# Reshaping an antibody against a LysR family regulator

The starting design is an antibody Fv modelled against a LysR family transcriptional regulator from Enterobacteriaceae, possibly a single domain of it.

Target: MNTSISLKHLEFFIKIVDCGGLSEAAAQLNVSPSAVSKSLAAMEDTLGTTLIKRTTRSITLTDAGQYLFNRATKLLNEFDETLNTTSGYYHSPQGELRITCSIAFGYSPVS

Starting design: VH: QVQLQQSDAELVKPGASVKISCKASGYTSTLFLIHWAKQKPEQGLEWIGYIDLGNGLTKYNEKFKGKATLTADKSSSTAYMQLNSLTSEDSAVYFCKRYYFDHWGQGTTLTVSS VL: DIQMTQSPASLSVSVGETVTITCRASENINNNLAWYQQKQGKSPQLLVYAASNLADGVPSRFSGSGSGTQYSLKINSLQSEDFGSYYCQHHFDGLLTFGGGTRLEIK

The predicted pose of the binder on its target:
């Protein structure tokens, strides 16, 4: 198996799309533009497809890029929400007191 | 799934300040920019700037530097826009939005009345 | 900065007609252009992204086209719910640029 795409690769990809460019994504991620470009290239090489069409002044998504962006956005949002809920479990269970019903139902939380 | 809920309409006097909120409900990710736009009655949309909810970094349209200040509360997934030294030219509907997908707030009407 | 010039500013048409709205960019934007519809008193809603891709749920009577500096939104066989304002938008490197808008009114 040669799939080596990490959550970090997905975060970089989503940021490129959301910022509408590699330079702004690099600034927001606090990395070099070269690091952003290499991460995207590694993803495209691993997947065997182009995700982003780009020139010096624009980017657009390919069909594959659009599909990945939609799916990755949902995955990362659920991942972040799960971590935030877990982290808040023993500090402030207020409106999140229903955590065991929505996220951890049938699961014993550990703080 | 993500919804952007903005604060209620405001009626304020010239010279005052106002702070408009935009809460991203059903979403906790810190990866997205929140953009702000202004629309005067029967006029087009004007981009104000953005804030990154995750790190607080901002970018402004030069026209709005000094007028608008963007801030964020990461723990509540809420972006804020403060408008200073209000005049009748600031009377408008203000929207928050994410760039990608059709995620606009419902708009906040600001009326500056002497 | 890139400027977006949208025309016409307003248009008065009847249900069933075909309408074309244009947006010209000051430089090549490589299909990085979206079209929005805005009903009176509502927030804008996405119609077209990447110049020619229909957003989910948008009727097939809408179509986007163009390349380089010139782009169009076409509405075939107008319905009563299509009246409102239309905006093109370009996004690059954190900057959003809107066209001036087109008000589409019933004749």
């Amino acid at each position: 198996m040669n799939t080596s795409i990490s959550l970090k690769h997905l975060e970089f990809f989503i940021k490129i799309v959301d910022c509408g460019g590699l330079s702004e994504a690099a600034a927001q991620l606090n990395v070099s533009p070269s690091a952003v470009s290499k991460s995207l290239a590694a993803m495209e090489d691993t997947l065997g497809t182009t995700l982003i069409k780009r020139t010096t002044r624009s980017i657009t998504l390919t069909d594959a890029g659009q599909y990945l962006f939609n799916r990755a956005t949902k995955l990362l949002n659920e991942f972040d929400e799960t971590l935030n809920t877990t982290s808040g479990y023993y500090h402030s269970p207020q409106g999140e007191l229903r955590i065991t019903c929505s996220i951890a139902f049938g699961y014993s939380p550990v703080s | 799934q993500v919804q952007l809920q903005q604060s209620d309409a405001e009626l304020v006097k010239p010279g005052a300040s106002v702070k408009i909120s935009c809460k991203a409900s059903g979403y906790t990710s810190t990866l997205f920019l929140i953009h702000w736009a202004k629309q005067k009655p029967e006029q087009g949309l004007e981009w104000i700037g953005y804030i990154d909810l995750g790190n607080g970094l901002t970018k402004y349209n030069e026209k709005f530097k000094g007028k608008a200040t963007l801030t964020a509360d990461k723990s509540s997934s809420t972006a804020y826009m403060q408008l200073n030294s209000l005049t009748s030219e600031d009377s408008a509907v203000y929207f928050c939005k994410r760039y990608y997908f059709d995620h606009w707030g419902q708009g906040t009407t600001l009326t500056v009345s002497s | 900065d890139i400027q977006m010039t949208q025309s016409p500013a307003s248009l008065s048409v009847s249900v069933g007609e075909t309408v074309t709205i244009t947006c010209r960019a000051s430089e090549n934007i490589n299909n990085n252009l979206a079209w929005y519809q805005q009903k009176q008193g509502k927030s804008p809603q996405l119609l077209v992204y990447a110049a020619s891709n229909l957003a989910d749920g948008v009727p097939s009577r809408f179509s986007g086209s163009g390349s380089g500096t010139q782009y169009s939104l076409k509405i075939n066989s107008l319905q009563s719910e299509d009246f409102g304002s239309y905006y093109c938008q370009h996004h690059f490197d954190g900057l959003l640029t809107f066209g001036g808008g087109t008000r589409l009114e019933i004749k």

Numbering runs sequentially along each chain. H: and L: mark the antibody's heavy and light chains, and unprefixed residues belong to the target. All structures and binding changes here are computed, not measured.

The heavy chain lies across the helices carrying Lys15, Asp18, Gln28 and Phe69. The light chain meets the turn at Cys19 and Gly20 and the hairpin around Arg57. Each design modifies the parent sequence, meaning the best one so far.

## H:G26F + L:E27Y + L:D93E + L:G94T

H:Gly26 grazes Asn77, L:Glu27 rests on Arg57, and L:Asp93 and L:Gly94 hydrogen-bond to the Cys19 backbone. Do these replacements raise, lower or preserve binding?

They lower predicted binding sharply, leaving no reliable pose. Losing two glycines may restrict shapes the loops need.

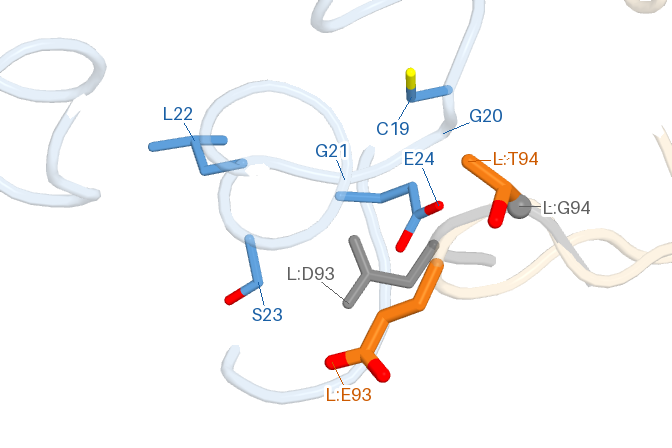
L:D93E + L:G94T overlaid on the parent pose near Cys19 and Gly20, with old side chains gray, new ones orange and target residues blue. Here and below, any dashes link polar atoms that lie close in one sampled model; the discussion ignores those that don't recur across predictions.

## H:S29F + H:Y100E + H:F101I + L:N30D

H:Ser29 brushes Asn77, H:Tyr100 contacts Val17, Gln66 and Phe69, H:Phe101 also meets Phe69, and L:Asn30 touches Thr55. How is the bound state affected?

It is strongly destabilised in the model, which cannot place the antibody with confidence. Glutamate probably suits the largely nonpolar patch under H:Tyr100 poorly.

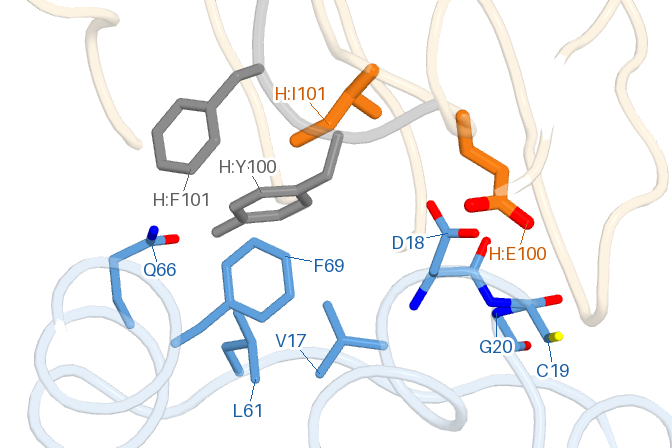
H:Y100E + H:F101I overlaid on the parent pose beside Val17 and Phe69.

## H:T28I + H:L33D + H:R98Y + L:Y49H

H:Thr28 and H:Leu33 make backbone hydrogen bonds to Asn77 and Asp18, respectively. L:Tyr49 leans on Gln66, while H:Arg98 has no lasting contact. True or false: would this design outperform the parent sequence?

False: it is predicted to do far worse, with no dependable pose. H:Asp33 would bring negative charge close to Asp18, a plausible source of repulsion.

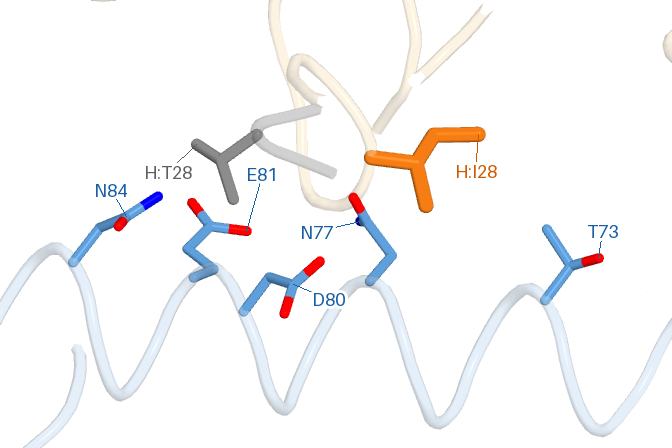
H:T28I overlaid on the parent pose near Asn77 and Asp80.

## H:Y27A + H:D52L + L:N31T + L:D93K

H:Tyr27 lies against Asn77, H:Asp52 forms a salt bridge with Lys15, L:Asn31 grazes Thr60, and L:Asp93 sits against Ser23 and Glu24. If built, would this design beat the parent sequence?

Probably not; it is predicted to fall far short, and its placement is uncertain. Leucine cannot pair with the charge on Lys15, which may contribute.

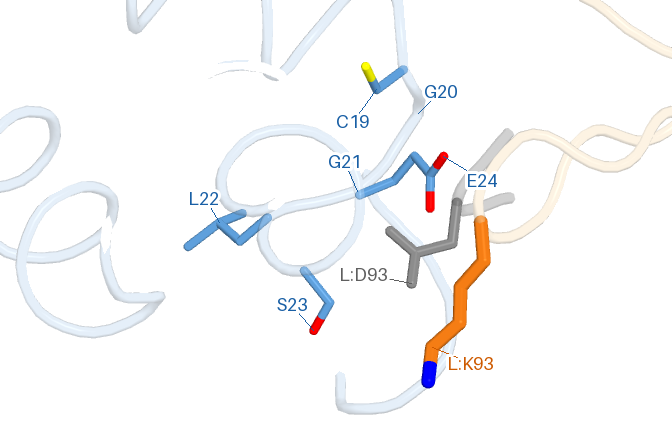
L:D93K overlaid on the parent pose beside Ser23 and Glu24.

## H:Y27Q + H:T28Q + H:R98L + L:Y49V

H:Tyr27 and H:Thr28 meet Asn77, L:Tyr49 meets Gln66, and H:Arg98 has no regular partner. Do these replacements favour or disfavour binding?

They strongly disfavour it in the prediction, and no credible pose emerges. Contacts offer little explanation, though H:Arg98, now replaced in two unsuccessful designs, might support its own loop.

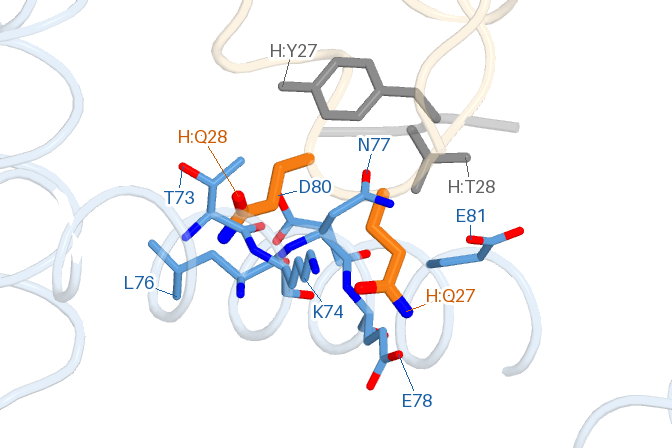
H:Y27Q + H:T28Q overlaid on the parent pose around Asn77.

## H:Y99K + H:F101P + L:N32D + L:H91L

H:Tyr99 rests on Asp18 and H:Phe101 on Phe69. L:Asn32 and L:His91 hydrogen-bond to the backbones of Ile59 and Cys19, respectively. Would the hold on the target be compromised?

Unlikely; the predicted hold tightens, and this becomes the parent sequence. L:Leu91 nestles against Cys19 and Gly20, and L:Asp32 touches Thr60. H:Lys99 and H:Pro101 make no lasting contact, but H:Tyr100 gains Asp18 while losing its hydrogen bond to Gln66. L:Asp93 adds a bond to the Ser23 backbone. A closer fit around the turn may explain the gain, though no replacement is tested alone.

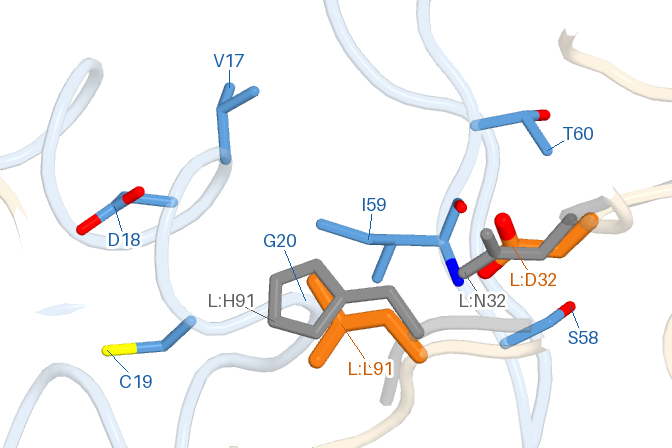
L:H91L + L:N32D near Cys19, Gly20, Ile59 and Thr60.

## H:Y27L + H:L33Y + H:D52T + L:L91W

H:Tyr27 now only skims Asn77, H:Leu33 and L:Leu91 both press on Cys19, and H:Asp52 pairs with Lys15. Does binding rise, fall or hold?

Predicted binding falls steeply, with no trustworthy pose. Two large rings may crowd Cys19, and threonine gives up the salt bridge.

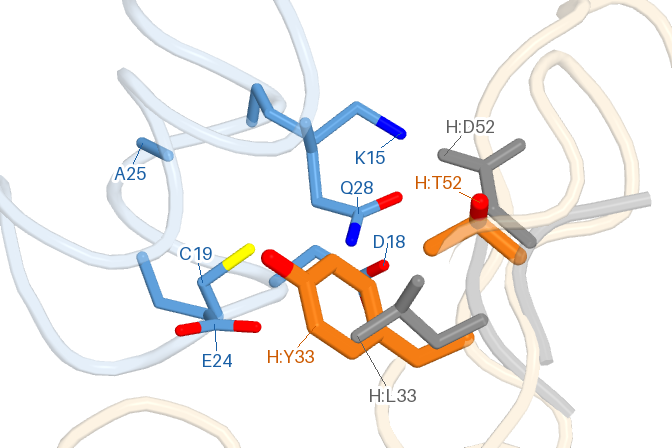
H:L33Y + H:D52T overlaid on the parent pose near Lys15, Asp18 and Cys19.

## H:Y27Q + H:N55M + H:K59H + L:I29Q

H:Asn55 hydrogen-bonds to the Gln28 backbone, and H:Lys59 forms a salt bridge with Glu24. H:Tyr27 and L:Ile29 hardly reach the target. What happens to the bound state?

It is predicted to be greatly destabilised. H:Met55 merely rests on Gln28, H:His59 offers Glu24 a hydrogen bond in place of the salt bridge, and light-chain packing on Thr55 and Arg57 diminishes. Weaker polar pairing is a likely contributor.

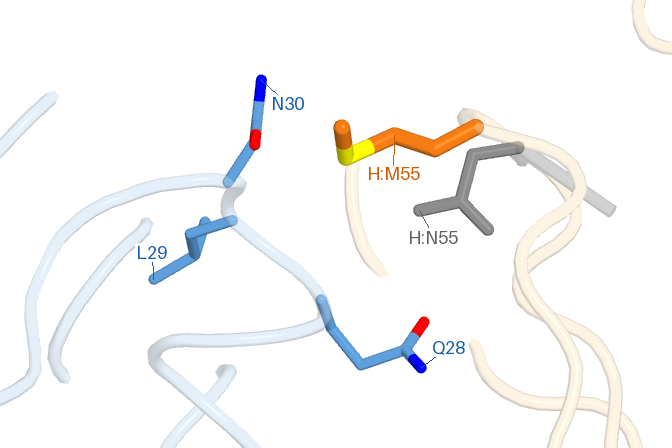
H:N55M beside Gln28 and Leu29.

## H:Y27F + L:E27P + L:N30D + L:F92M

H:Tyr27 skims Asn77, L:Glu27 forms a salt bridge with Arg57, L:Asn30 touches Thr55, and L:Phe92 covers Thr56 through Ser58. True or false: would this design outperform the parent sequence?

False: it underperforms in the model. L:Pro27 loses the salt bridge, L:Met92 reaches only Arg57, and L:Asp93 loses its bonds to Ser23 and Glu24. The hairpin seems to prefer an acidic partner and a broad ring.

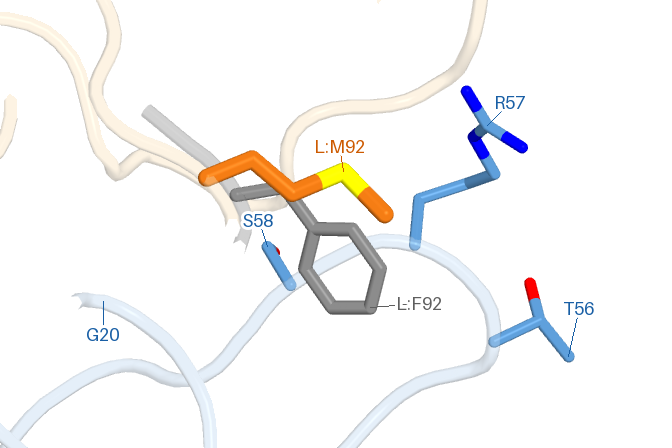
L:F92M against Thr56, Arg57 and Ser58.

## H:T30L + H:F32V + H:G54D + L:N30R

H:Phe32 sits among Ile14, Asp18, Phe69 and Thr73, and L:Asn30 touches Thr55. H:Thr30 and H:Gly54 have no steady partners. Would this design, if made, beat the parent sequence?

Probably not; predicted binding is weaker. H:Leu30 gains Glu11 and Leu76, but H:Val32 scarcely reaches the target and both neighbours lose backbone hydrogen bonds. L:Arg30 bonds to Thr60 yet approaches the positive Lys53. Lost ring packing and repulsion may outweigh the gains.

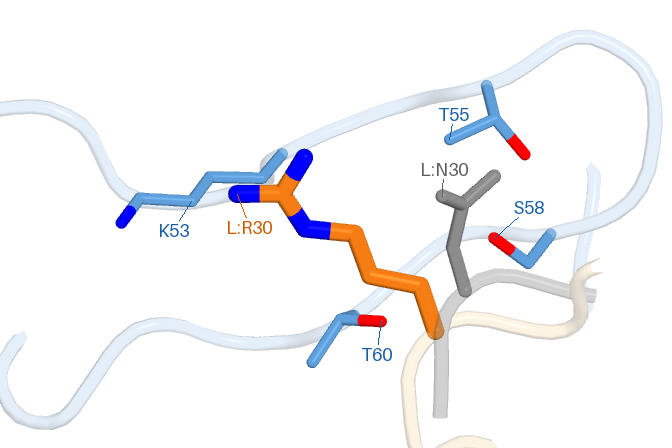
L:N30R near Lys53, Thr55 and Thr60.

## H:Y50F + H:L53P + L:N30D + L:N31D

H:Tyr50 hydrogen-bonds to Glu24 and Gln28, L:Asn30 touches Thr55, L:Asn31 grazes Thr60, and H:Leu53 has no steady contact. Is binding favoured or disfavoured?

The model favours it, making this the parent sequence. H:Phe50 keeps the packing without the hydrogen bonds, suggesting the hydroxyl is dispensable. L:Asp30 stays on Thr55, L:Asp32 gains Ser58, and H:Leu33 shifts its packing from Gln28 to Asp18. Added negative charge may suit the basic hairpin, but the contacts do not clearly explain the gain, and L:N30D also appeared in two weaker designs.

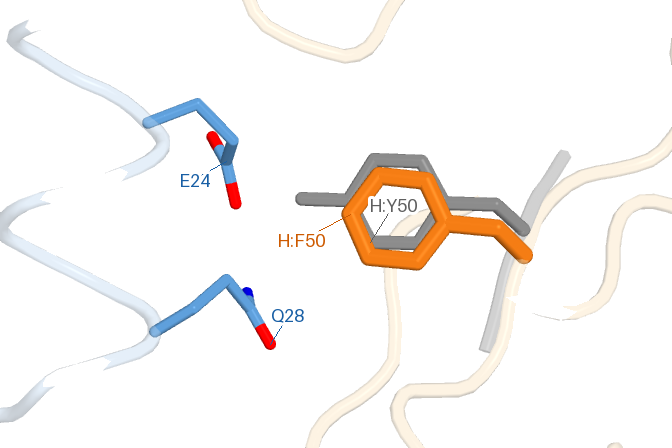
H:Y50F beside Glu24 and Gln28.

## H:L33I + H:Y100F + L:N28H + L:D93R

H:Leu33 contacts Asp18 and Cys19, H:Tyr100 covers Val17, Asp18 and Phe69, and L:Asn28 brushes Arg57. L:Asp93 bonds to the backbone at Cys19, Gly20, Ser23 and Glu24. Would these replacements compromise the hold?

Yes, severely, according to the model. H:Phe100 keeps its packing, but H:Ile33 loses Cys19 and L:Arg93 retains only its backbone-to-backbone bonds. Aspartate probably caps the helix beginning near Ser23, accepting hydrogen bonds from exposed amides as arginine cannot.

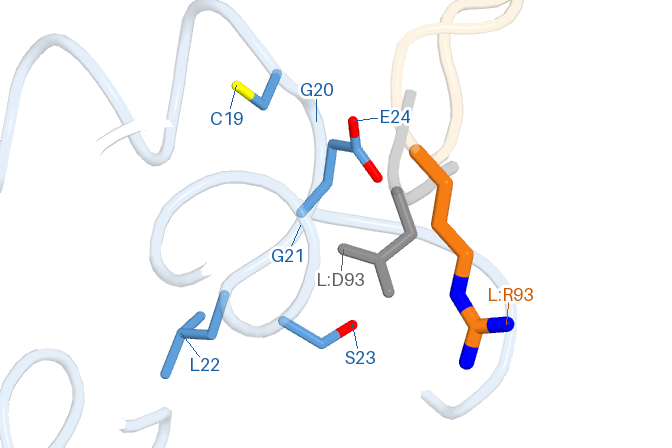
L:D93R beside Gly20, Ser23 and Glu24.

## H:L31F + L:D30G + L:D32E + L:L91K

H:Leu31 touches Leu76, L:Asp30 touches Thr55, L:Asp32 lies along Ser58 through Thr60, and L:Leu91 covers Cys19 and Gly20. Is binding raised, lowered or preserved?

Predicted binding is much lower. H:Phe31 trades Leu76 for Glu11, L:Gly30 and L:Glu32 only graze Thr60, and L:Lys91 makes no stable contact. The light chain's fit apparently depends on side-chain length as well as charge.

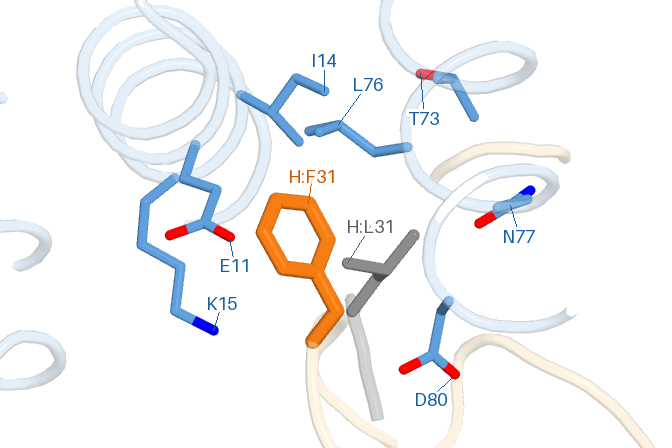
H:L31F near Glu11, Lys15 and Leu76.

## H:F32L + H:D52Y + H:N55F + H:Y100P

H:Phe32 and H:Tyr100 share Asp18 and Phe69, while H:Asp52 pairs with Lys15 and H:Asn55 with Gln28. How does the bound state fare?

The modelled complex is badly destabilised and has no convincing pose. Removing both rings and both polar partners probably costs too much at once.

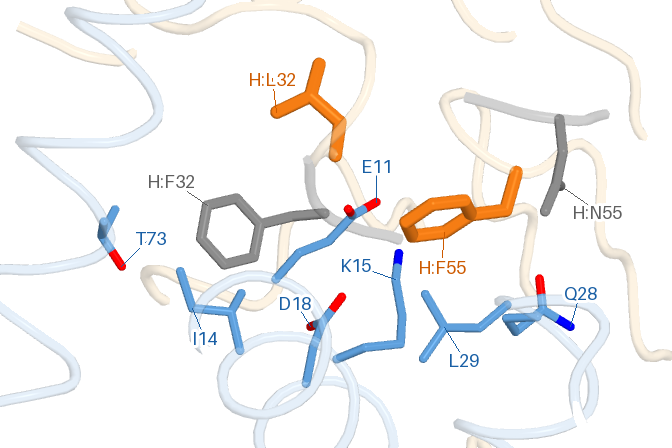
H:F32L + H:N55F overlaid on the parent pose near Ile14, Asp18 and Gln28.

## H:F32N + H:F50W + H:N55Y + H:Y100E

H:Phe32 and H:Tyr100 flank Phe69, while H:Phe50 and H:Asn55 meet Gln28. True or false: would this design outperform the parent sequence?

False: it is predicted to trail far behind, without a settled pose. Polar replacements likely cover Ile14, Val17 and Phe69 poorly, and H:Glu100 may repel Asp18.

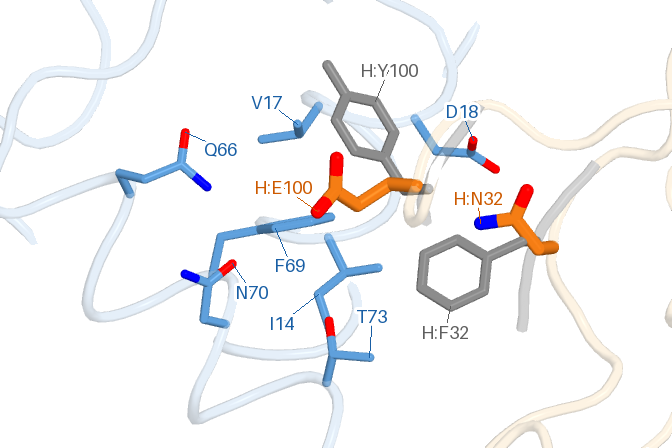
H:F32N + H:Y100E overlaid on the parent pose around Val17, Asp18 and Phe69.

## H:D52K + L:Y49F + L:D93L + L:G94N

H:Asp52 pairs with Lys15, L:Tyr49 skims Gln66, and L:Asp93 and L:Gly94 grip the turn at Cys19. Once built, would this design beat the parent sequence?

Probably not; predicted binding is far weaker and the placement unreliable. H:Lys52 would face a like charge, and L:Leu93 has no side-chain oxygen to cap the helix.

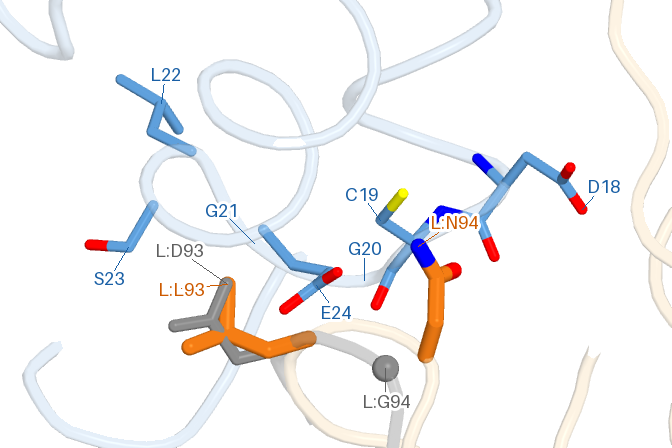
L:D93L + L:G94N overlaid on the parent pose near Cys19, Gly20 and Ser23.

## H:L31F + H:L57V + L:E27M + L:Y49M

H:Leu31 touches Leu76, H:Leu57 rests on Gln28, L:Glu27 pairs with Arg57, and L:Tyr49 skims Gln66. Do these replacements favour binding?

They disfavour it in the model. H:Val57 keeps Gln28, but H:Phe31 again loses Leu76, and L:Met27 touches Arg57 without a salt bridge. Those losses may outweigh a new backbone bond from H:Ser29 to Asn77.

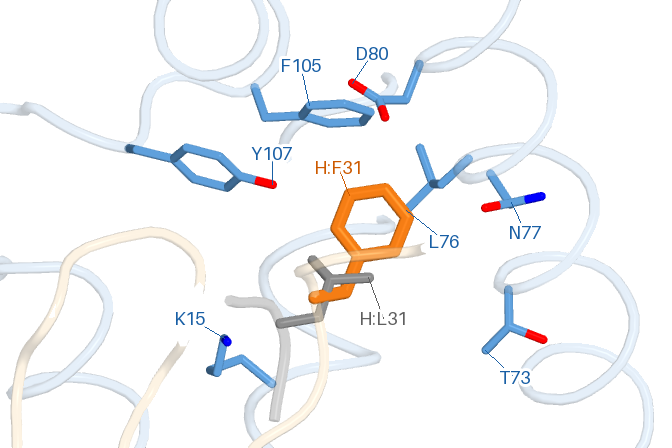
H:L31F near Lys15 and Leu76.

## H:F32Y + H:F50R + L:D32N + L:D93E

H:Phe32 reaches Ile14, Asp18, Phe69 and Thr73, and H:Phe50 covers Glu24 and Gln28. L:Asp32 bonds to the Ile59 backbone, and L:Asp93 to the start of the Ser23 helix. Would the hold suffer?

Yes, the predicted hold is far weaker. L:Glu93 preserves its contacts and H:Arg50 gains a salt bridge with Glu24, but gives up the ring's packing. H:Tyr32 loses Phe69 and Thr73, and L:Asn32 barely reaches the strand. Lost packing seems the likelier cause.

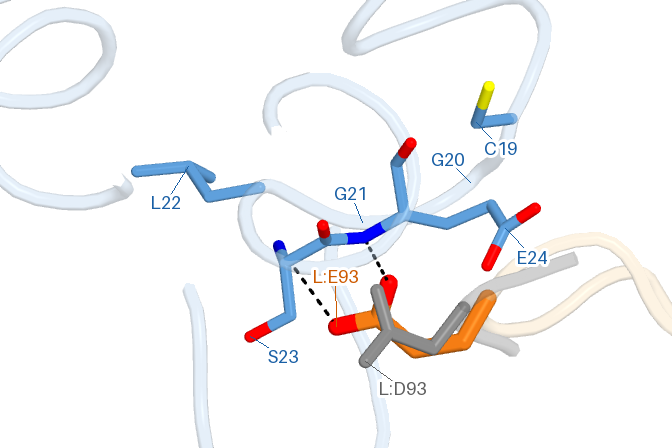
L:D93E beside Gly20, Ser23 and Glu24.

## What this target wants

The best design carries H:Y50F + H:L53P + H:Y99K + H:F101P + L:N30D + L:N31D + L:N32D + L:H91L. It is predicted to bind much better than the start, with moderate confidence in its interface.

Final design: VH: QVQLQQSDAELVKPGASVKISCKASGYTSTLFLIHWAKQKPEQGLEWIGFIDPGNGLTKYNEKFKGKATLTADKSSSTAYMQLNSLTSEDSAVYFCKRKYPDHWGQGTTLTVSS VL: DIQMTQSPASLSVSVGETVTITCRASENIDDDLAWYQQKQGKSPQLLVYAASNLADGVPSRFSGSGSGTQYSLKINSLQSEDFGSYYCQHLFDGLLTFGGGTRLEIK

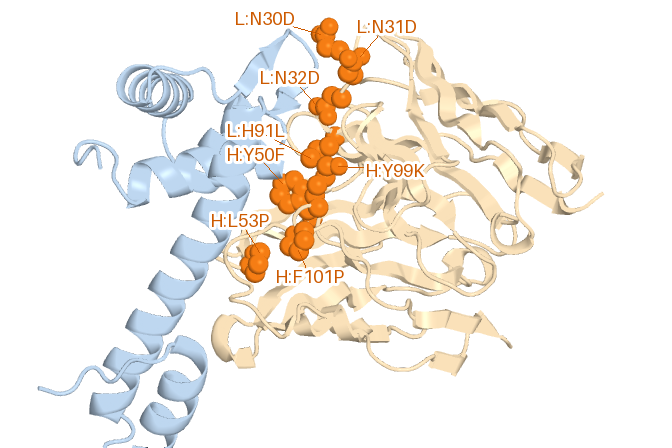
The final complex, with the target pale blue, the antibody pale orange and side chains differing from the start as orange spheres.

Because replacements came in groups, individual preferences remain inferences. The predictions favour aromatic rings at H:32 and H:100 over Ile14, Val17 and Phe69, with phenylalanine preferred at H:32. They also favour phenylalanine at H:50 and L:92, and leucines at H:33 and L:91 beside Cys19.

Around that packing, they favour H:Asp52 facing Lys15, H:Lys59 facing Glu24, L:Glu27 facing Arg57, and H:Asn55 and L:Asp32 bonding to target backbone. The turn suits an acidic L:93 followed by glycine. The changes to avoid, on these predictions, are charge in place of the nonpolar contacts, extra bulk at Cys19, and loss of the salt bridges or helix cap.